Designing a nanobody against a YrhB domain-containing protein

The target was a YrhB domain-containing protein from Alphaproteobacteria, possibly a single domain of it: MLTQDDAVALAKQHVFRLDPDFVVYAEPIVSGDFGWVFGYESNEFLRTENSGDMLAGNAPLLVERQTGAIHTLGTASPVEFYVENYLRTGDPHSSDCD

The starting nanobody, numbered sequentially along its chain, was: QVQLVESGGGLVRPGGSLRLSCAASGSISGIFFFGWYRQAPGKQRELVARIFIGGSTNYADSVKGRFTISRDNAKNAVYLQMNSLKPEDTAVYYCNALNYDYGMAVYWGQGTQVTVSS

The two are predicted to dock like this:
């Protein structure tokens, strides 16, 4: 079982591979028995405060509590939609209806 | 699309207090944090305070112990209580918010002037 600090560290490693300037907000957007959802942003944006959507289209990351596996969510729906799909099917992007 | 409207700026003497307000409207169900930033003439904009959805807060070192950020979920508003004001606190203060639904997006208010002068 991972701690929140473990999950943040894994998310940081994940976004660093995307771009060394990316940083993760340690505060989760949502959390639960499944794990955590984190947002991330460029360090440049955090420092410069440029207006508008700096990392347009960046989707939050779901980190599993049990395994540390990371799922990139989507941008077409609210975060809760992707989390519900994950809880139901193991895949945040499932189109399977219940 | 979040709309942010600041109020409460003004002229105050050193040692005085002001309370800034930021009212949020629009698609506000997915707000991850609110923040207050400030920009003095000739300087870069800097973070003053931030409050996250879970209630945790961050403050710039220069304002710790003097400023307090808070939010009222019923009114969809965020506040910055500024005490023991100093001339170096003079700046335009901006409210911002980060929304996490439909992709991460940051929204800014128009700003409100705070002037600390004798």
């Amino acid at each position: 079982m991972l701690t929140q600090d473990d999950a943040v560290a894994l998310a940081k490693q994940h976004v660093f591979r995307l771009d060394p300037d990316f940083v993760v907000y340690a505060e989760p957007i949502v959390s639960g028995d499944f794990g955590w959802v984190f947002g991330y942003e460029s360090n440049e944006f955090l420092r410069t405060e440029n207006s508008g959507d700096m990392l347009a289209g960046n989707a939050p990351l779901l980190v599993e509590r049990q395994t540390g596996a990371i799922h990139t969510l989507g941008t077409a729906s609210p975060v809760e939609f992707y989390v519900e799909n994950y809880l139901r099917t193991g895949d945040p992007h499932s189109s399977d209806c219940d | 699309q979040v709309q942010l409207v600041e109020s409460g700026g003004g002229l105050v003497r050193p040692g005085g207090s002001l309370r800034l307000s930021c009212a949020a409207s629009g698609s506000i169900s997915g707000i991850f944090f609110f923040g207050w930033y400030r920009q003095a003439p000739g300087k870069q904009r800097e973070l003053v305070a931030r409050i996250f959805i879970g209630g945790s807060t961050n403050y710039a070192d220069s304002v710790k112990g003097r400023f307090t950020i808070s939010r009222d979920n019923a009114k969809n508003a965020v506040y910055l209580q500024m005490n023991s004001l100093k001339p170096e606190d003079t700046a335009v203060y901006y409210c911002n918010a980060l929304n996490y639904d439909y992709g991460m997006a940051v929204y800014w208010g128009q700003g409100t002037q705070v002037t600390v002068s004798s």

Every structure and every verdict on binding here came from computation, and none from measurement.

Round 1. The double swap Y102Q/V106T was predicted to weaken binding. Both positions lay in the binder's CDR3, where an aromatic ring gave way to an amide and a valine to a similarly shaped but polar threonine. Neither design could be placed reliably on the target, so no lost contact could be blamed. The starting design remained the parent sequence.

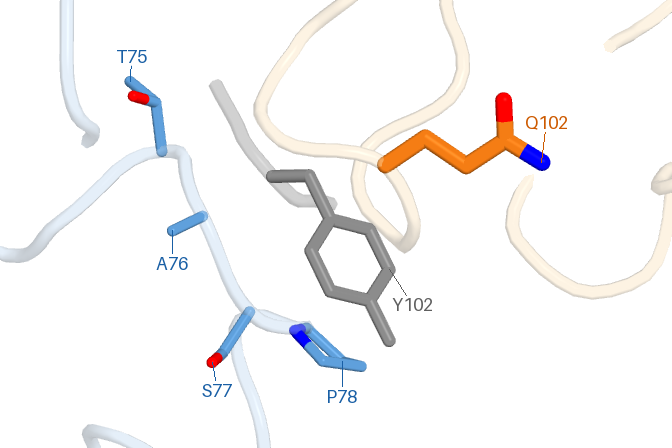
The Y102Q swap near target Thr75, Ala76, Ser77 and Pro78, with the old side chain in gray, the new one in orange and the target's residues in blue. These views use one predicted model apiece and draw its polar contacts as dashes; the text counts only contacts that most of the models share.

Round 2. With L98Y/Y102E, the nanobody was less likely to bind, by the model. This pair put a ring at one CDR3 position and replaced the ring at another with a negative charge. Again there was no trustworthy pose. Both setbacks so far had removed the binder's Tyr102, a hint that it was useful, though it had never been changed alone.

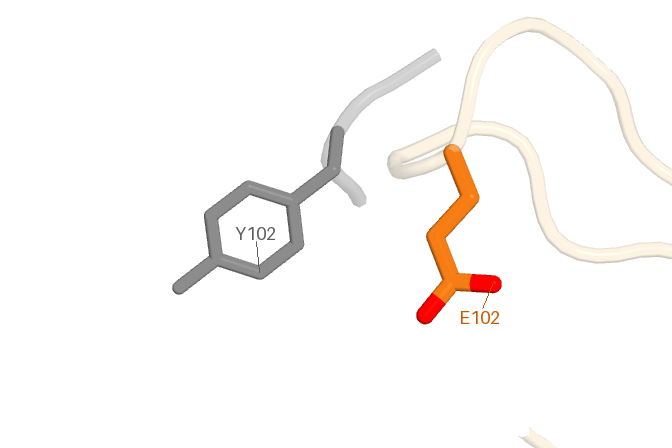
The Y102E swap, with the old binder overlaid on the new pose and no target residue near enough to draw.

Round 3. Next came G103Y/M104Y, which the model expected to weaken binding. Two bulky rings replaced a flexible stretch of CDR3. Glycine allows backbone shapes that other residues resist, so the loop may have lost freedom it needed, but there were no dependable contacts to check this against. The pair was dropped.

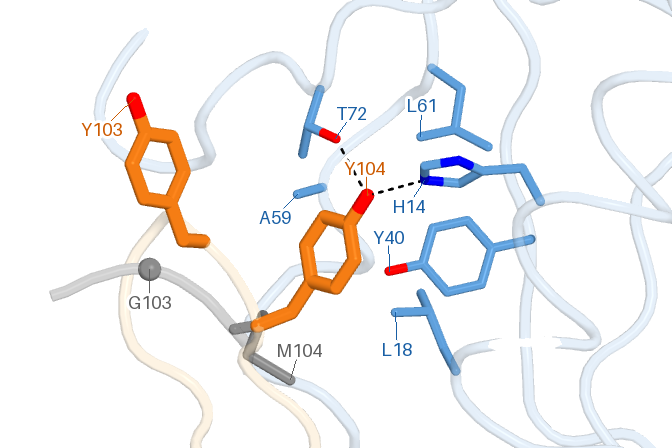
G103Y/M104Y, with the old binder overlaid on the new pose, near target His14, Leu18, Tyr40, Ala59, Leu61 and Thr72.

Round 4. A single swap in CDR1, F32I, made binding less likely, by the model. The position stayed hydrophobic, but its flat ring became a smaller, branched side chain. With the placement uncertain both before and after, the contacts offered no explanation. The parent sequence kept Phe32.

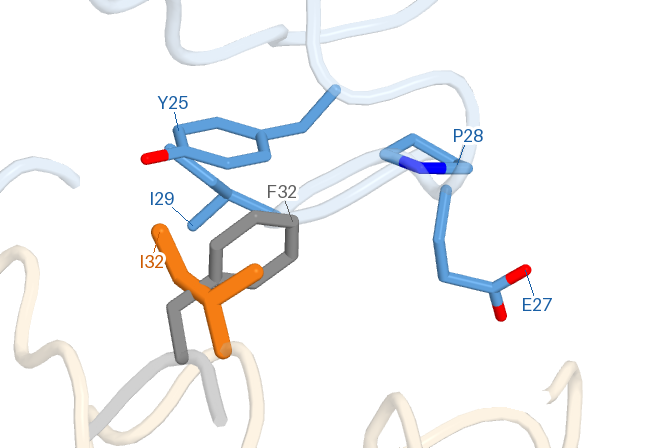
F32I beside target Tyr25, Glu27, Pro28 and Ile29.

Round 5. For F33I/G103N, the prediction was weaker binding. The binder lost an aromatic ring in CDR1 and gained a polar amide in place of the CDR3 glycine. It still found no convincing position on the target, and the effects of the two swaps could not be separated. Neither was kept.

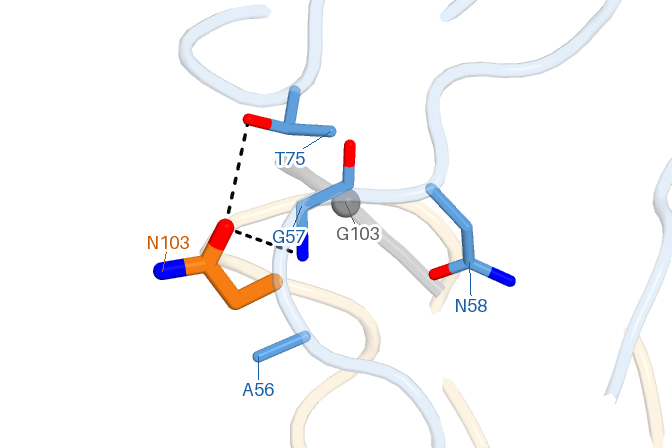
G103N near target Ala56, Gly57, Asn58 and Thr75.

Round 6. The pair F32H/G103R was predicted to weaken binding. Histidine made the CDR1 ring smaller and more polar, while arginine added a long, positive side chain to CDR3. The target sequence was rich in acidic residues, but a positive charge needs a well-placed partner, and no reliable pose showed one. The parent sequence stood.

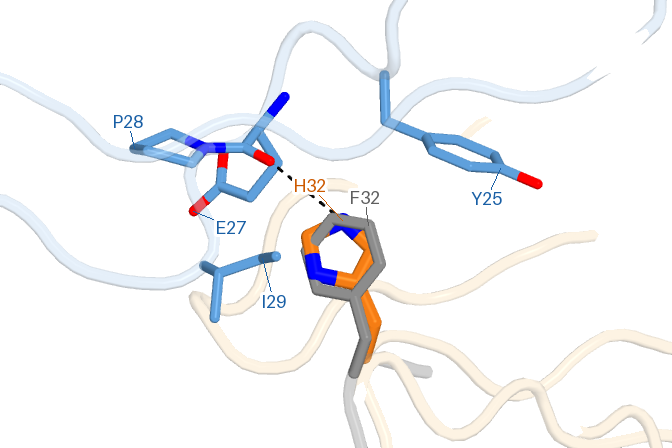
F32H beside target Tyr25, Glu27, Pro28 and Ile29.

Round 7. In CDR2, F52R/S56A left the design less likely to bind, by the model. One swap exchanged a hydrophobic ring for a charge, and the other removed a hydroxyl capable of hydrogen bonding. Either could have mattered, but the binder's placement was too doubtful to tell. Both were discarded.

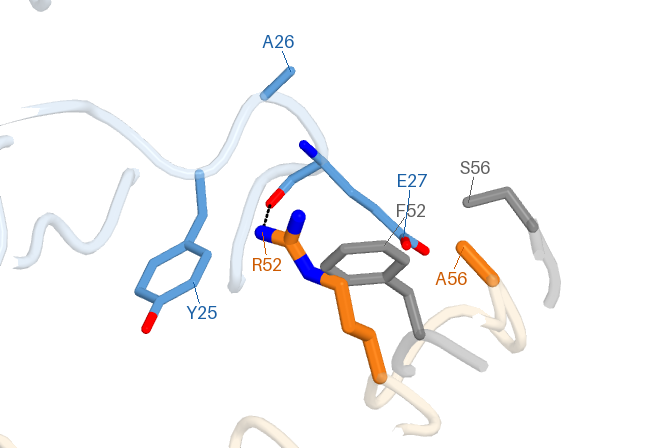
F52R/S56A near target Tyr25, Ala26 and Glu27.

Round 8. On its own, G103V was predicted to weaken binding. The binder's Gly103 had now been replaced by tyrosine, asparagine, arginine and valine, always with a worse result, and this time no second swap shared the blame. Such varied failures suggested that the loop needed glycine's small size or flexibility, although no firm pose confirmed it. Glycine stayed.

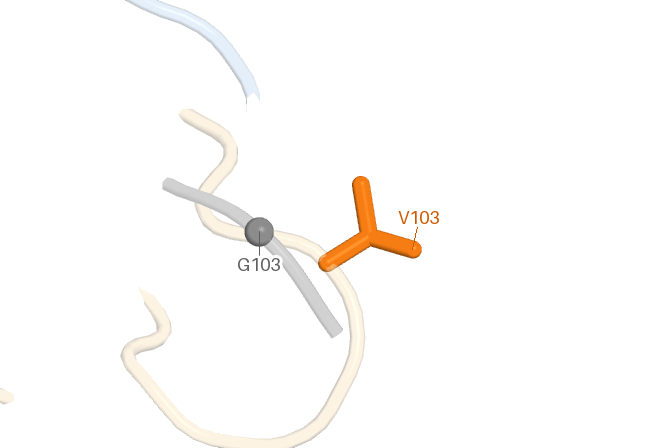
G103V, with the old binder overlaid on the new pose and no target residue within drawing distance.

Round 9. The swaps L98N/Y100R lowered the modelled likelihood of binding. In CDR3, a leucine and a tyrosine, both good at burying surface, became a polar and a charged residue, which are costlier to take out of water. That was a plausible cause, though no settled contacts supported it. The parent sequence was unchanged.

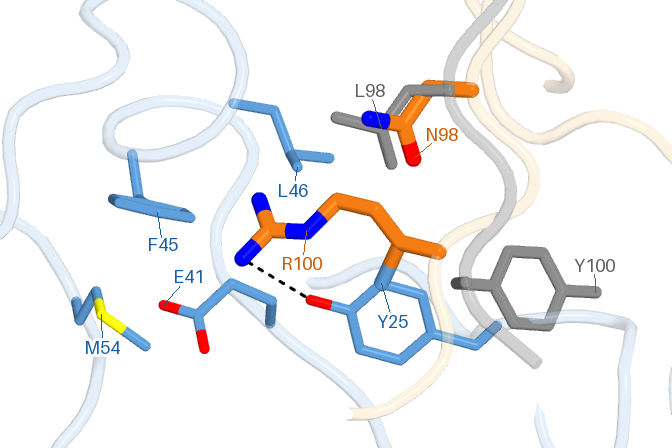
L98N/Y100R, with the old binder overlaid on the new pose, near target Tyr25, Glu41, Phe45, Leu46 and Met54.

Round 10. With F32Y/F33K, predicted binding stayed about the same. CDR1 gained a hydroxyl on one ring and a lysine in place of the next. Since neither design docked convincingly, the tie said little about what these positions preferred. The starting design continued as the parent sequence.

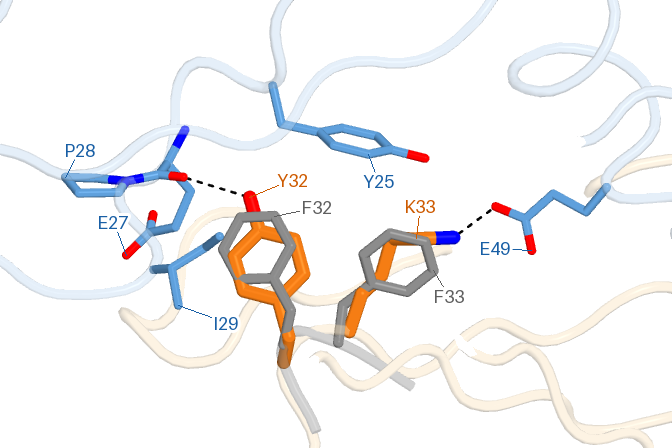
F32Y/F33K near target Tyr25, Glu27, Pro28, Ile29 and Glu49.

Round 11. The combination F33Y/M104P was predicted to strengthen binding. For the first time, the nanobody took up a well-defined position. Its Tyr33, in CDR1, rested against target Tyr25, and its Pro104, in CDR3, lay against target Met54 and Asn58. Tyrosine preserved a ring suited to an aromatic neighbor, while proline may have stiffened the loop in a shape that fitted the target. The gain belonged to the pair, as neither was tested alone, and this design became the parent sequence.

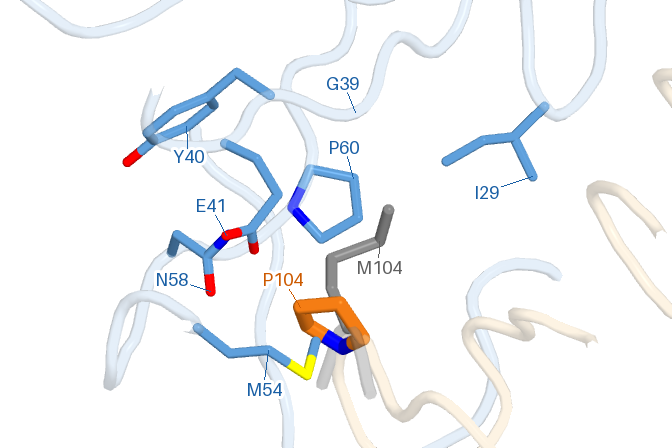
M104P among target Ile29, Gly39, Tyr40, Glu41, Met54, Asn58 and Pro60.

Round 12. After R50F/F52L, the nanobody was far less likely to bind, by the model. In the parent sequence, CDR2 had used Arg50 for a salt bridge with target Glu49, and Phe52 to pack against target Tyr25 and Glu27. Phenylalanine could not supply the positive charge, and leucine offered less flat surface than the ring it replaced. The defined pose disappeared. Either loss, or both, could have been responsible, and the swaps were rejected.

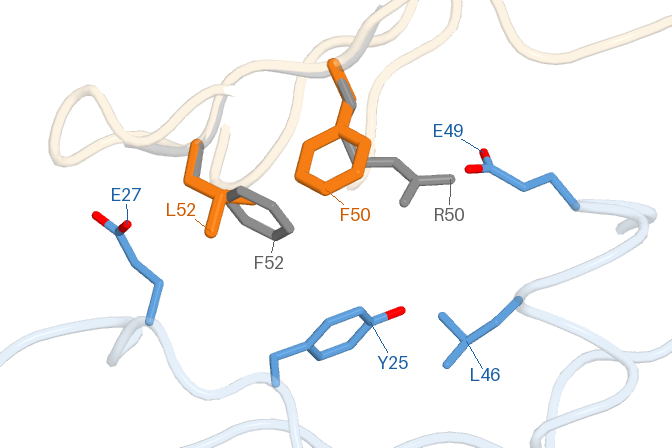
R50F/F52L, with the variant overlaid on the earlier design's pose, near target Tyr25, Glu27, Leu46 and Glu49.

Round 13. The model predicted that F32I/A105S would greatly strengthen binding. The binder's Phe32 had lain against target Tyr25, Glu27 and Ile29; Ile32 kept Tyr25 and Ile29 but no longer met the acidic residue. In CDR3, Ser105 only grazed target Met54, as alanine had. Elsewhere in CDR1, the binder's unchanged Ser29 gained hydrogen bonds to the backbone of target Val79 and Glu80, and also packed against Glu80.

The smaller side chain at 32 may have let CDR1 settle differently. Yet F32I alone had been unfavorable in round 4, so any benefit apparently depended on Ser105 or on the swaps from round 11. Both new residues entered the parent sequence.

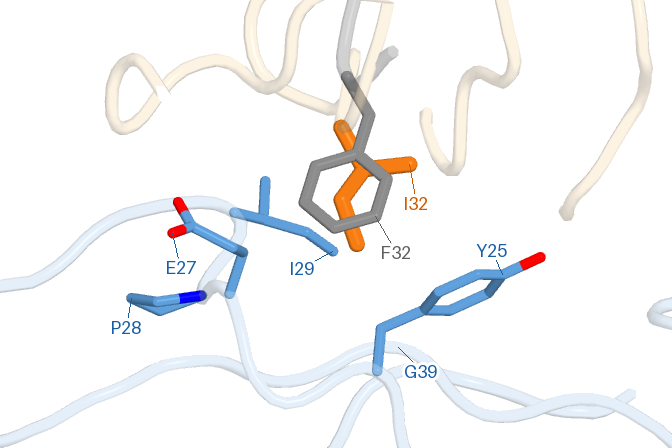
F32I beside target Tyr25, Glu27, Pro28, Ile29 and Gly39.

Round 14. For S56I/P104Q, the model predicted much weaker binding. The binder's Ser56, in CDR2, had formed a hydrogen bond with target Glu27, something an isoleucine side chain could not do. Its Pro104 had packed against target Asn58, and glutamine removed that ring along with its restraint on the CDR3 backbone. The variant had no reliable pose, and the damage could not be divided between the swaps. Neither went forward.

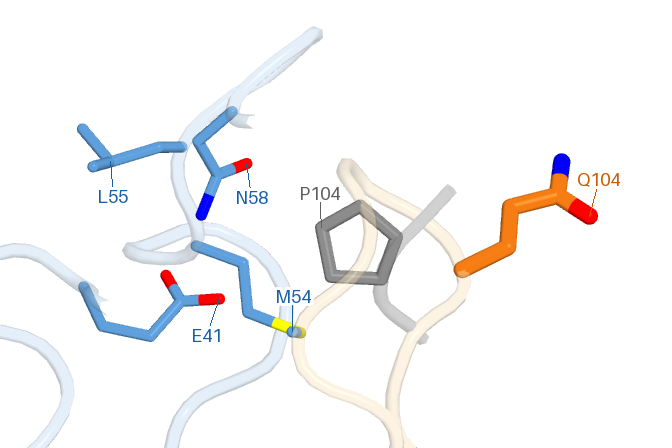
P104Q, with the variant overlaid on the earlier design's pose, near target Glu41, Met54, Leu55 and Asn58.

Round 15. The single swap S56T made the design more likely to bind, by the model. Like serine, the binder's Thr56 formed a hydrogen bond with target Glu27, and it now packed against that residue as well. Threonine retained the hydroxyl and added a methyl group, which probably supplied the extra contact. Here the gain could be assigned to one swap, and Thr56 joined the parent sequence.

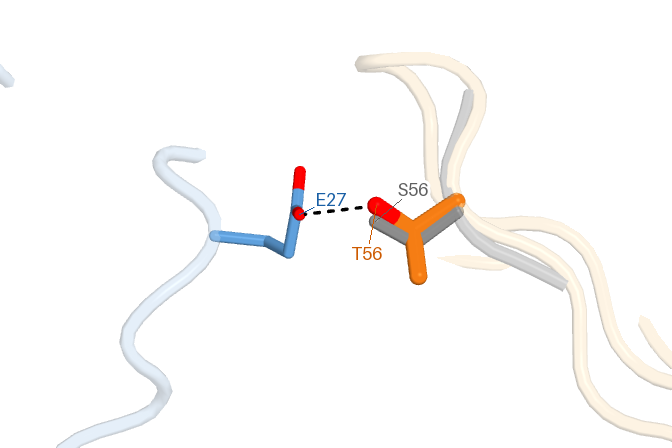
S56T next to target Glu27.

Round 16. With S29I/T56N, binding was predicted to weaken sharply. The binder's Ser29 had been hydrogen bonded to the backbone of target Val79 and Glu80, at a helix, and isoleucine brought bulk without a hydroxyl. Asparagine at 56 was still polar, but differed in reach and shape from the threonine that had fitted target Glu27. The pose became unreliable. Both small hydroxyl residues had gone at once, so neither could be singled out, and the parent sequence retained them.

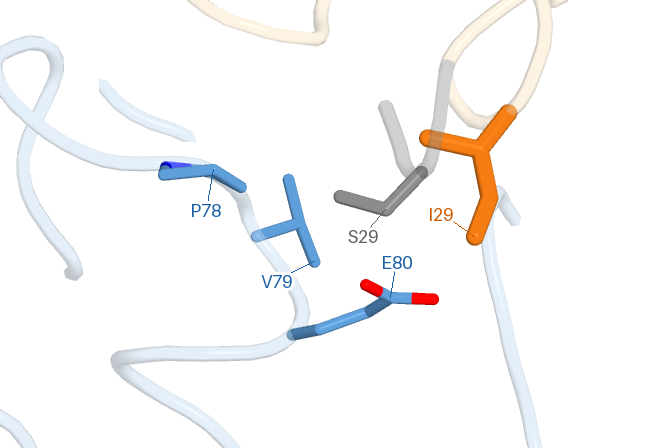
S29I near target Pro78, Val79 and Glu80.

Round 17. The swaps I28T/N58K raised the likelihood of binding, by the model. Neither binder position, 28 in CDR1 or 58 in CDR2, touched the target consistently before or after, so the contacts did not explain the gain. Threonine might have suited an exposed site, or lysine might have complemented the target's overall negative charge, but these were conjectures. Both swaps were carried forward.

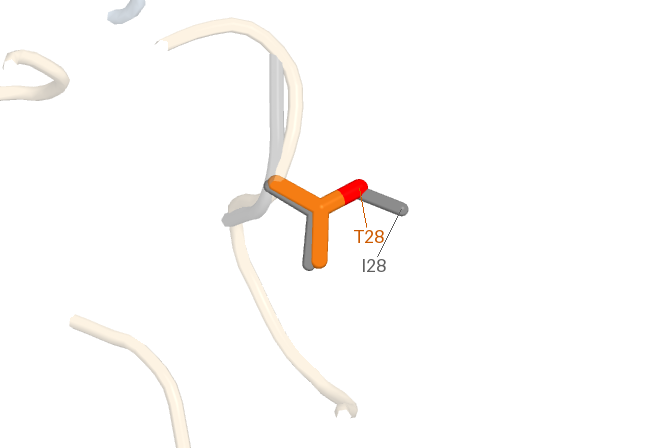
I28T, with no target residue close enough to be drawn.

The design from round 17 was the best overall. It carried I28T/F32I/F33Y/S56T/N58K/M104P/A105S, had a confidently modelled interface, and was far more likely to bind than the starting nanobody, by the model.

Its sequence was: QVQLVESGGGLVRPGGSLRLSCAASGSTSGIIYFGWYRQAPGKQRELVARIFIGGTTKYADSVKGRFTISRDNAKNAVYLQMNSLKPEDTAVYYCNALNYDYGPSVYWGQGTQVTVSS

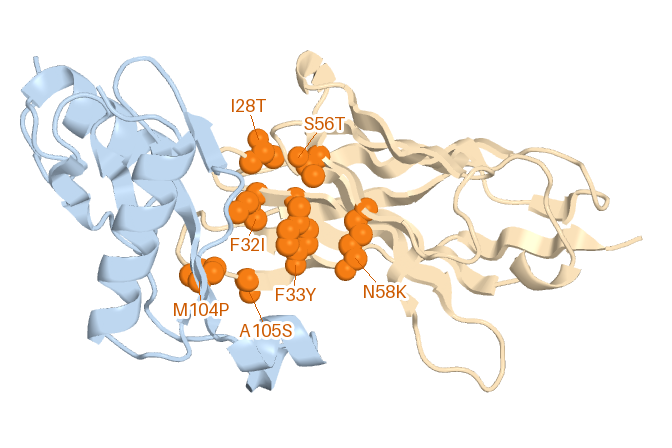
The whole final complex, with the target in pale blue, the binder in pale orange and the side chains that differ from the start as orange spheres.

What the predictions favored was hydrophobic cover for the patch around target Tyr25 and Ile29, with polar partners for the nearby acids. The binder's Ile32, Tyr33, Phe52 and Leu98 all packed against Tyr25, and its Ile32 and Tyr100 against Ile29. Target Glu49 took a salt bridge from the binder's Arg50 and a hydrogen bond from framework Tyr37. Small hydroxyl side chains suited binder positions 56 and 29, with threonine preferred against target Glu27 and serine meeting the backbone of target Val79 and Glu80.

CDR3 carried much of the rest. Its Tyr100 also lay against target Gly39 and Pro60 and formed a hydrogen bond to the backbone of Tyr40. The binder's Asp101, Tyr102 and Gly103 followed the target loop from Thr75 to Pro78, with hydrogen bonds to the backbone of Val79, Ser77 and Thr75, respectively. Its Pro104 rested on target Asn58, and its Val106 on target Phe45 and Met54.

The predictions argued against replacing the binder's Gly103 and, less certainly because those swaps came in pairs, against losing the charge at 50, the rings at 52, 100 and 102, the hydroxyls at 29 and 56, or the proline at 104.